# Mutations at the interface of a minibinder against a cupin

The target was a cupin from Burkholderiaceae.

Target sequence: MCECPLCNWEASTKIRPVDVKFLVNPEAPDGVQSANLIGNVKKTGFYVARFKLPAHAQQPAHTHPDDRTYTVISGTMYSGVGDKFDPEKLIELPPGSFYNMPKDMPHFSWTRQGEVIMQVTGHGPSGFAYCDPADDPRNKR

Starting binder sequence: GESAANLTPEEAQELMQEVEEDLEDVPPEEVEAFNQEYLELMANPGDPDEAAERAVARLRPLVKDPRRYRRIKRWLFARR

All structures and changes in binding were computed predictions, and none was checked by experiment.

1. When E20Q + D65N was introduced into the starting design, the prediction was looser binding. Binder E20, in helix 1, had formed a hydrogen bond with target N40, whereas binder D65 lay in a loop with no consistent contact. Each mutation replaced a carboxylate with a neutral amide of similar size. The variant could not be placed reliably on the target, so the contacts did not show which mutation was responsible. The starting design remained the running best.

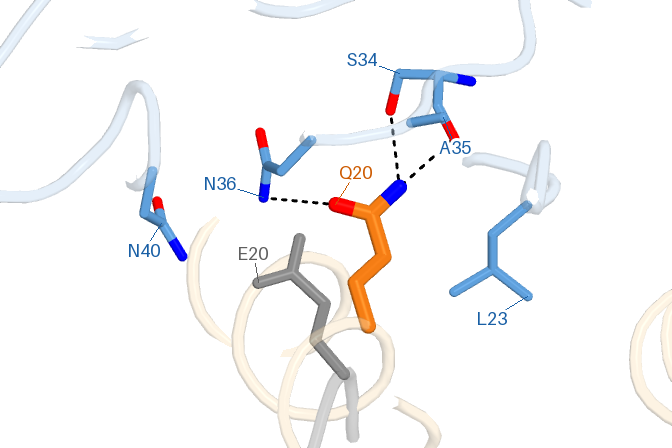
E20Q beside target L23, S34, A35, N36 and N40, with the old side chain in gray, the new one in orange and target residues in blue. The close-ups each come from a single predicted structure, whose polar contacts are dashed; only those that persist from model to model count as bonds in the text.

2. For L39M + L76E, the computed call was that binding went down. Binder L39, in helix 2, had rested against target V24 and G31, and binder L76, in helix 4, had only grazed target P26. No dependable pose emerged. Methionine is more flexible than leucine, and glutamate puts a charge near a nonpolar ring, so either could have suited this surface less well. Neither was kept.

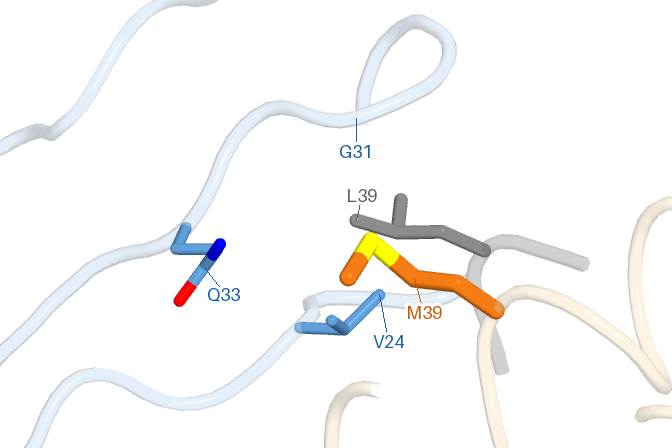
L39M with target V24, G31 and Q33.

3. Examined next, N35D + Y38R was predicted to reduce binding greatly. Binder N35, in helix 2, had hydrogen-bonded to target Q33 and the backbone of target F22 and V24, while lying against target L23, V24 and Q33. One turn along, binder Y38 had covered target V24. Aspartate lacks the amide that lets asparagine donate hydrogen bonds, and arginine replaces an aromatic face with a charged group. Both were plausible causes, although the variant's position was too uncertain to tell. The pair was discarded.

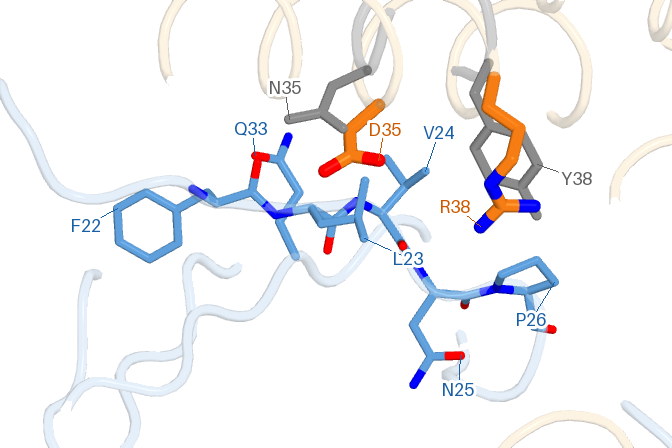
N35D + Y38R laid onto the earlier design's pose, with target F22, L23, V24, N25, P26 and Q33.

4. Put simply, P28M + N35L made the modelled binder stick far less tightly. Binder P28, at the start of helix 2, had leaned on target D19 and K21. Leucine at binder position 35 is close to asparagine in size, but its side chain cannot hydrogen-bond to the target backbone. This second large loss involving N35 suggested that the amide mattered, though no reliable pose was found and a cost from replacing the proline could not be excluded. The running best was unchanged.

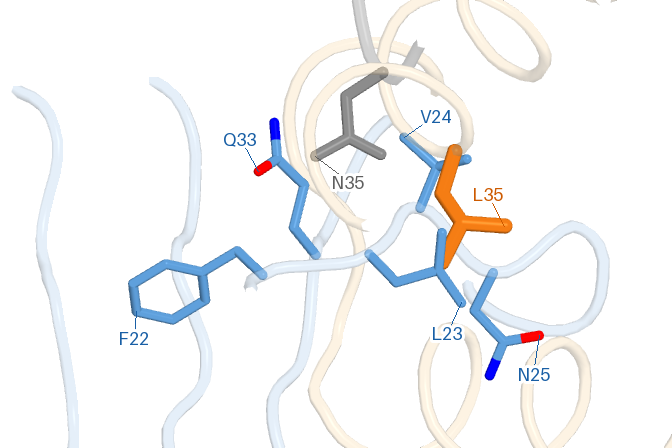
N35L superimposed on the earlier design's pose, with target F22, L23, V24, N25 and Q33.

5. The predicted effect of E32H + F34W on binding was unfavorable. In helix 2, binder E32 had only brushed target Q33 and K52, while binder F34 had sat against the hydrophobic target pair L23 and V24. The larger ring of tryptophan may have fitted this site poorly, but the new contacts were unresolved and the histidine could also have contributed. Both mutations were dropped.

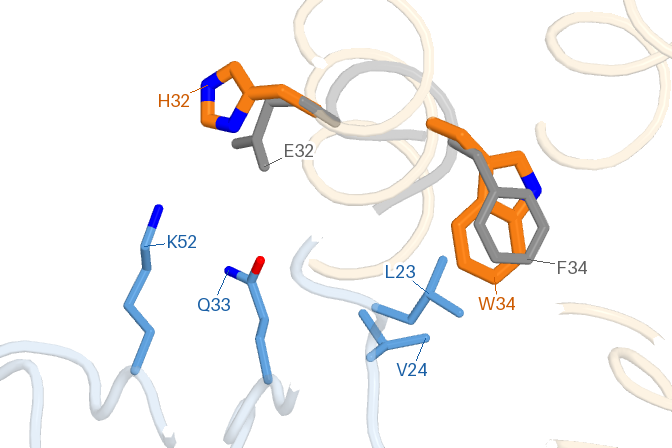
E32H + F34W with target L23, V24, Q33 and K52.

6. With V31I + F34L introduced, looser binding was expected. Binder V31, also in helix 2, had made marginal contact with target K21, F22 and L23. Both mutations preserved hydrophobicity, yet the variant had no well-defined placement. Since designs with a larger and a smaller residue at binder position 34 had both lost ground, the shape of phenylalanine possibly suited target L23 and V24 particularly well. The starting design was retained.

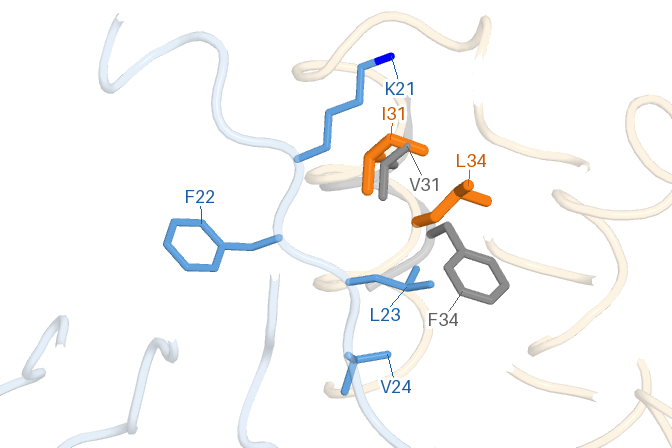
V31I + F34L with target K21, F22, L23 and V24.

7. The call for P28R + L76I was that predicted binding stayed roughly flat. Binder R28 kept the proline's contacts with target D19 and K21, and also reached target V18, touching it and hydrogen-bonding to its backbone. Binder I76 skimmed target P26 as the leucine had, while binder F34 lost contact with target L23. The gains and the loss may have offset each other. Proline thus appeared dispensable at position 28, but the running best stayed as it was.

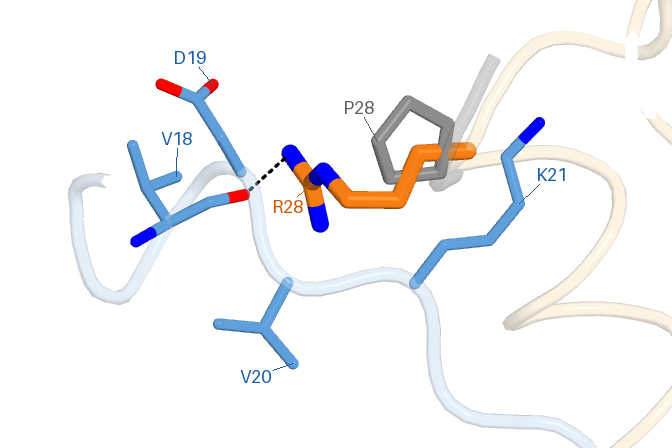
P28R with target V18, D19, V20 and K21.

8. On examination, A12R + V26D was predicted to reduce binding. Binder A12, in helix 1, had lain against target E27, and binder V26, in the following loop, had hydrogen-bonded through its backbone to target K21. Each new side chain was opposite in charge to its target neighbor, but no trustworthy pose resulted. Arginine may have been too bulky, or aspartate may have disturbed the loop that presented the backbone. Neither was carried forward.

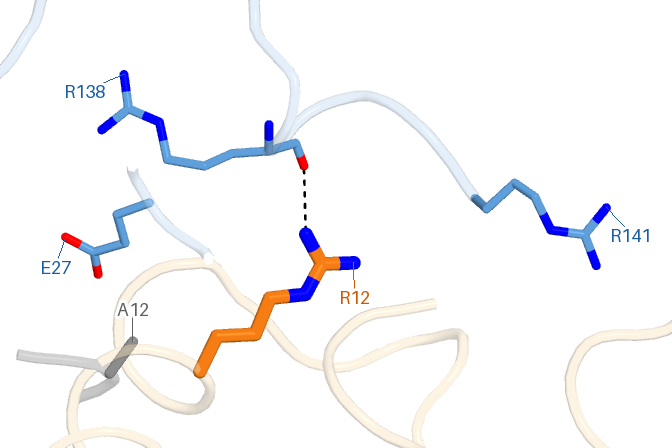
A12R with target E27, R138 and R141.

9. In short, L23I + L76P was expected to make the binder hold the target less tightly. Binder L23, in the loop after helix 1, had touched the target's own L23 and made a backbone hydrogen bond to target K21. Isoleucine branches closer to the backbone and might have altered that fit, while proline might have distorted helix 4. With the binding mode uncertain, these explanations could not be separated, and the pair was set aside.

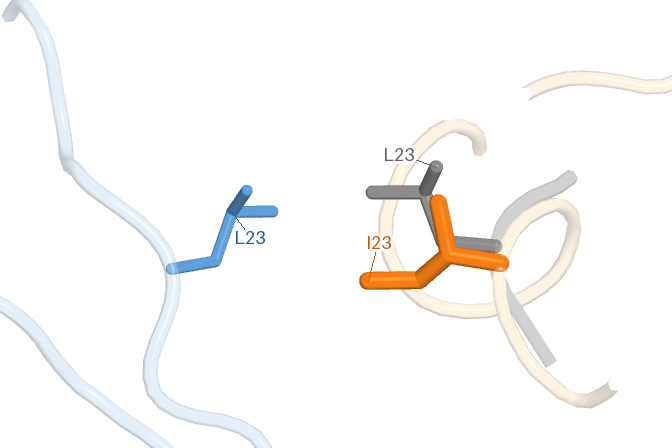
Binder mutation L23I beside target L23.

10. E24R + F34L had an unfavorable computed effect on binding. Binder E24, a loop residue, had hydrogen-bonded to target K21 through its backbone. Arginine could in principle keep that bond, but would bring positive charge near the lysine. F34L again removed the ring that had met target L23 and V24, and might alone have accounted for the loss. No clear pose was available to settle the matter, and the starting design remained the running best.

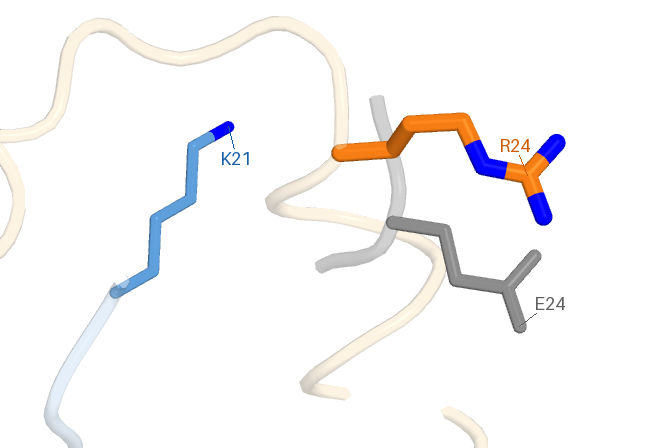
E24R beside target K21.

11. Introducing Y38D + L76A gave much looser predicted binding. The ring of binder Y38 had lain over target V24, and a short, charged aspartate is a poor partner for such a nonpolar side chain. Binder L76 had been at the very edge of contact with target P26, which made the tyrosine the likelier source of the loss. This remained an inference, as the variant could not be positioned with confidence. It was not kept.

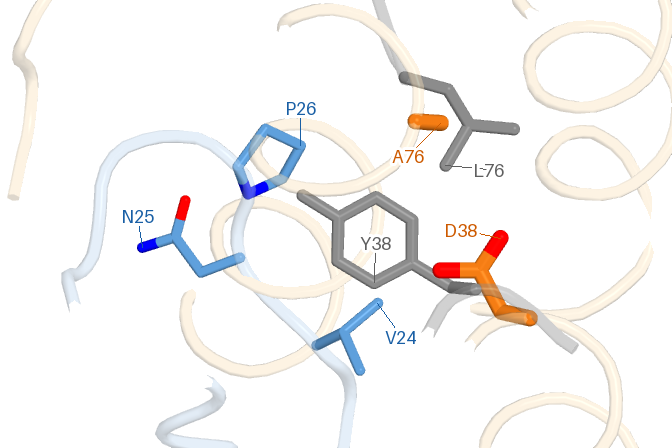
Y38D + L76A laid onto the earlier design's pose, with target V24, N25 and P26.

12. For P9L + Q13S, the computed call was that binding went sharply up. In helix 1, binder P9 had made no lasting contact, whereas L9 lay against target P26, P137 and R138. Binder Q13 had rested on target K42, while the shorter S13 hydrogen-bonded to target N25 and E27 and sat against the latter. Binder A12 gained contact with target P26, and binder E10 met target E27 despite their like charges. In exchange, binder M16 left target N25, and binder L23 and W75 left target L23. The leucine probably buried more nonpolar surface while the small serine allowed close polar contacts, although their shares could not be separated. This design became the running best.

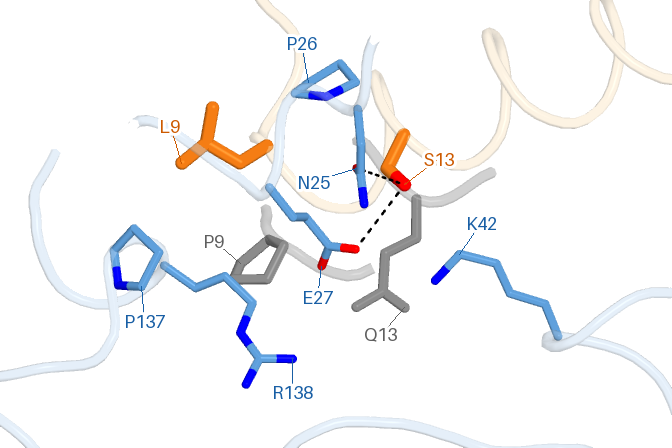
P9L + Q13S, with the old binder laid onto the new pose, among target N25, P26, E27, K42, P137 and R138.

13. Examined on this new background, A12V + E24K was predicted to reduce binding greatly. Binder A12 had touched target P26, but V12 met target E27 instead, and the pose shifted. Binder K24 kept the backbone hydrogen bond to target K21. Binder L9 lost target P137 and binder E10 moved away from target E27, while binder S13, Q17 and L23 picked up target K42, K43 and L23, respectively. The branched valine may have displaced helix 1, and the lysine may have been repelled by target K21. Both readings agreed with the earlier arginine variants at these positions. The pair was discarded.

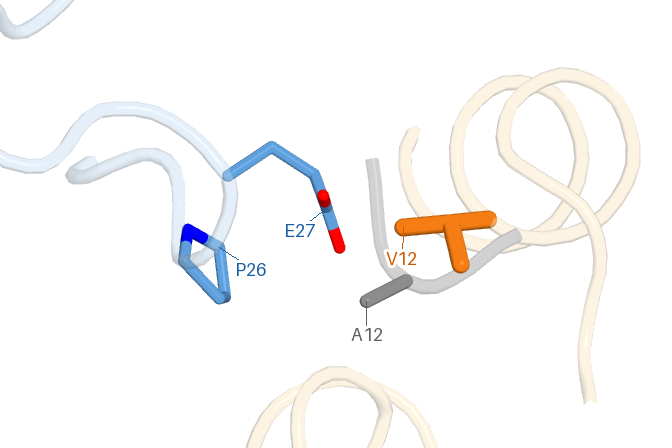
A12V with target P26 and E27.

14. Put plainly, P28E + Y38V made the binder stick far less tightly in the prediction. In the running best, binder P28 had rested on target K21, but E28 only grazed target V18, V20 and K21 and formed no salt bridge. Binder Y38 had spanned target V24 and P26, whereas V38 reached only V24. Binder Q17 also lost contact with target K42. Thinner packing at both mutated sites was a likely cause, and neither mutation was retained.

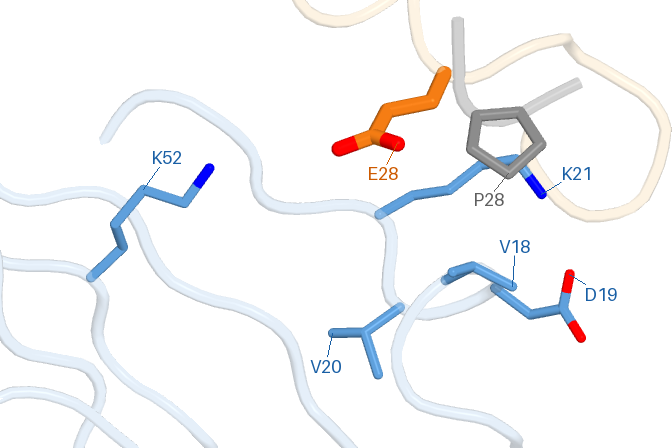
P28E with target V18, D19, V20, K21 and K52.

15. The modelled effect of L9I + Y38W on binding was strongly unfavorable. Binder I9 still touched target P26 and R138 but exchanged P137 for E27, and binder W38 covered target V24 and P26 as the tyrosine had. Binder E10 no longer lay against target E27, and binder Q17 lost its hydrogen bond to target N40. These modest differences did not readily explain so large a loss. The running best stood.

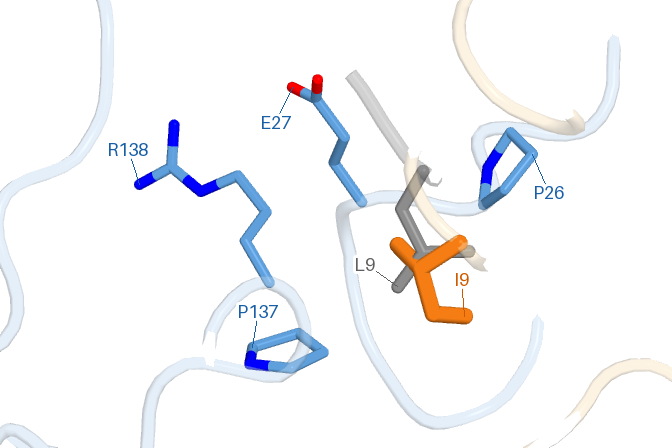
L9I with target P26, E27, P137 and R138.

16. When Q17D + E20Q was introduced, the prediction was tighter binding. In helix 1, binder Q17 had hydrogen-bonded to target N40 and touched target K42. D17 stayed against K42, formed a salt bridge with it and hydrogen-bonded to target N25. Binder E20 had by then been lying against and hydrogen-bonding to target N36, whereas Q20 rested on target L23 and bonded to the backbone of target S34. Binder S13 gained a hydrogen bond to target K42, binder L39 regained target G31, and binder E10 lost its packing against target E27. E20Q had also appeared in the unfavorable first design, so its value may have depended on its neighbors, with the acid moving one helical turn to face a lysine. Both mutations were carried forward.

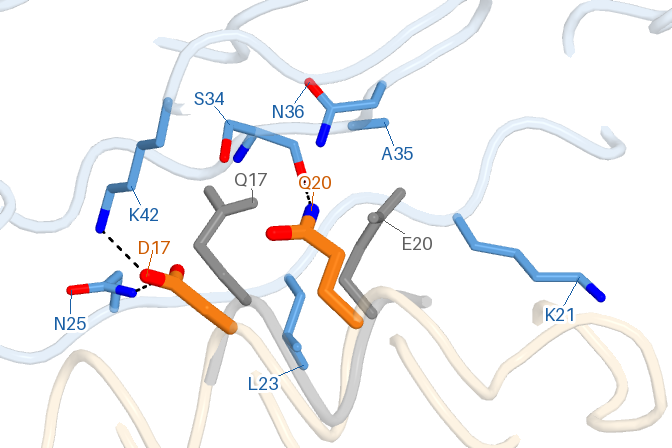
Q17D + E20Q with target K21, L23, N25, S34, A35, N36 and K42.

The best design overall carried P9L + Q13S + Q17D + E20Q. It was predicted to bind far better than the starting design, and its interface was modelled with confidence.

Final binder sequence: GESAANLTLEEASELMDEVQEDLEDVPPEEVEAFNQEYLELMANPGDPDEAAERAVARLRPLVKDPRRYRRIKRWLFARR

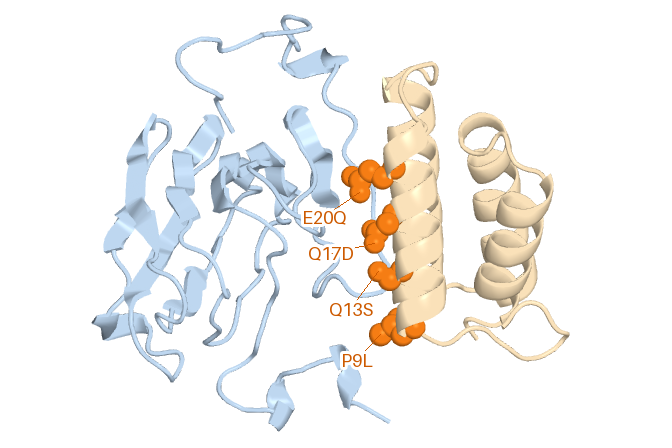
The whole final complex, with the target in pale blue, the binder in pale orange and the side chains that differ from the start as orange spheres.

Taken together, the predictions favored a binder that gripped the target stretch from K21 to E27. Because mutations came in pairs, preferences at single positions remained inferences. On binder helix 1, the favored combination was leucine at 9 against target P26 and R138, a small alanine at 12, and a short hydrogen-bonding serine at 13 near target N25 and E27. It continued with aspartate at 17, paired with target K42, and a neutral glutamine at 20, reaching target L23 and the S34 backbone. Binder E21, never mutated, added a salt bridge to target K43.

Elsewhere, the predictions favored preserving the starting contacts. The backbone of binder L23, E24 and V26 held target K21, and the amide of binder N35 bonded to the backbone of target F22 and V24. Binder F34, Y38 and L39 supplied aromatic and aliphatic cover around target L23 and V24, while binder position 28 tolerated arginine. The changes to avoid in the binder, judging by the predicted losses they accompanied, were above all replacing N35 or Y38, and also resizing F34, enlarging A12, placing positive charge at 24, and adding a complementary charge without regard to room or reach.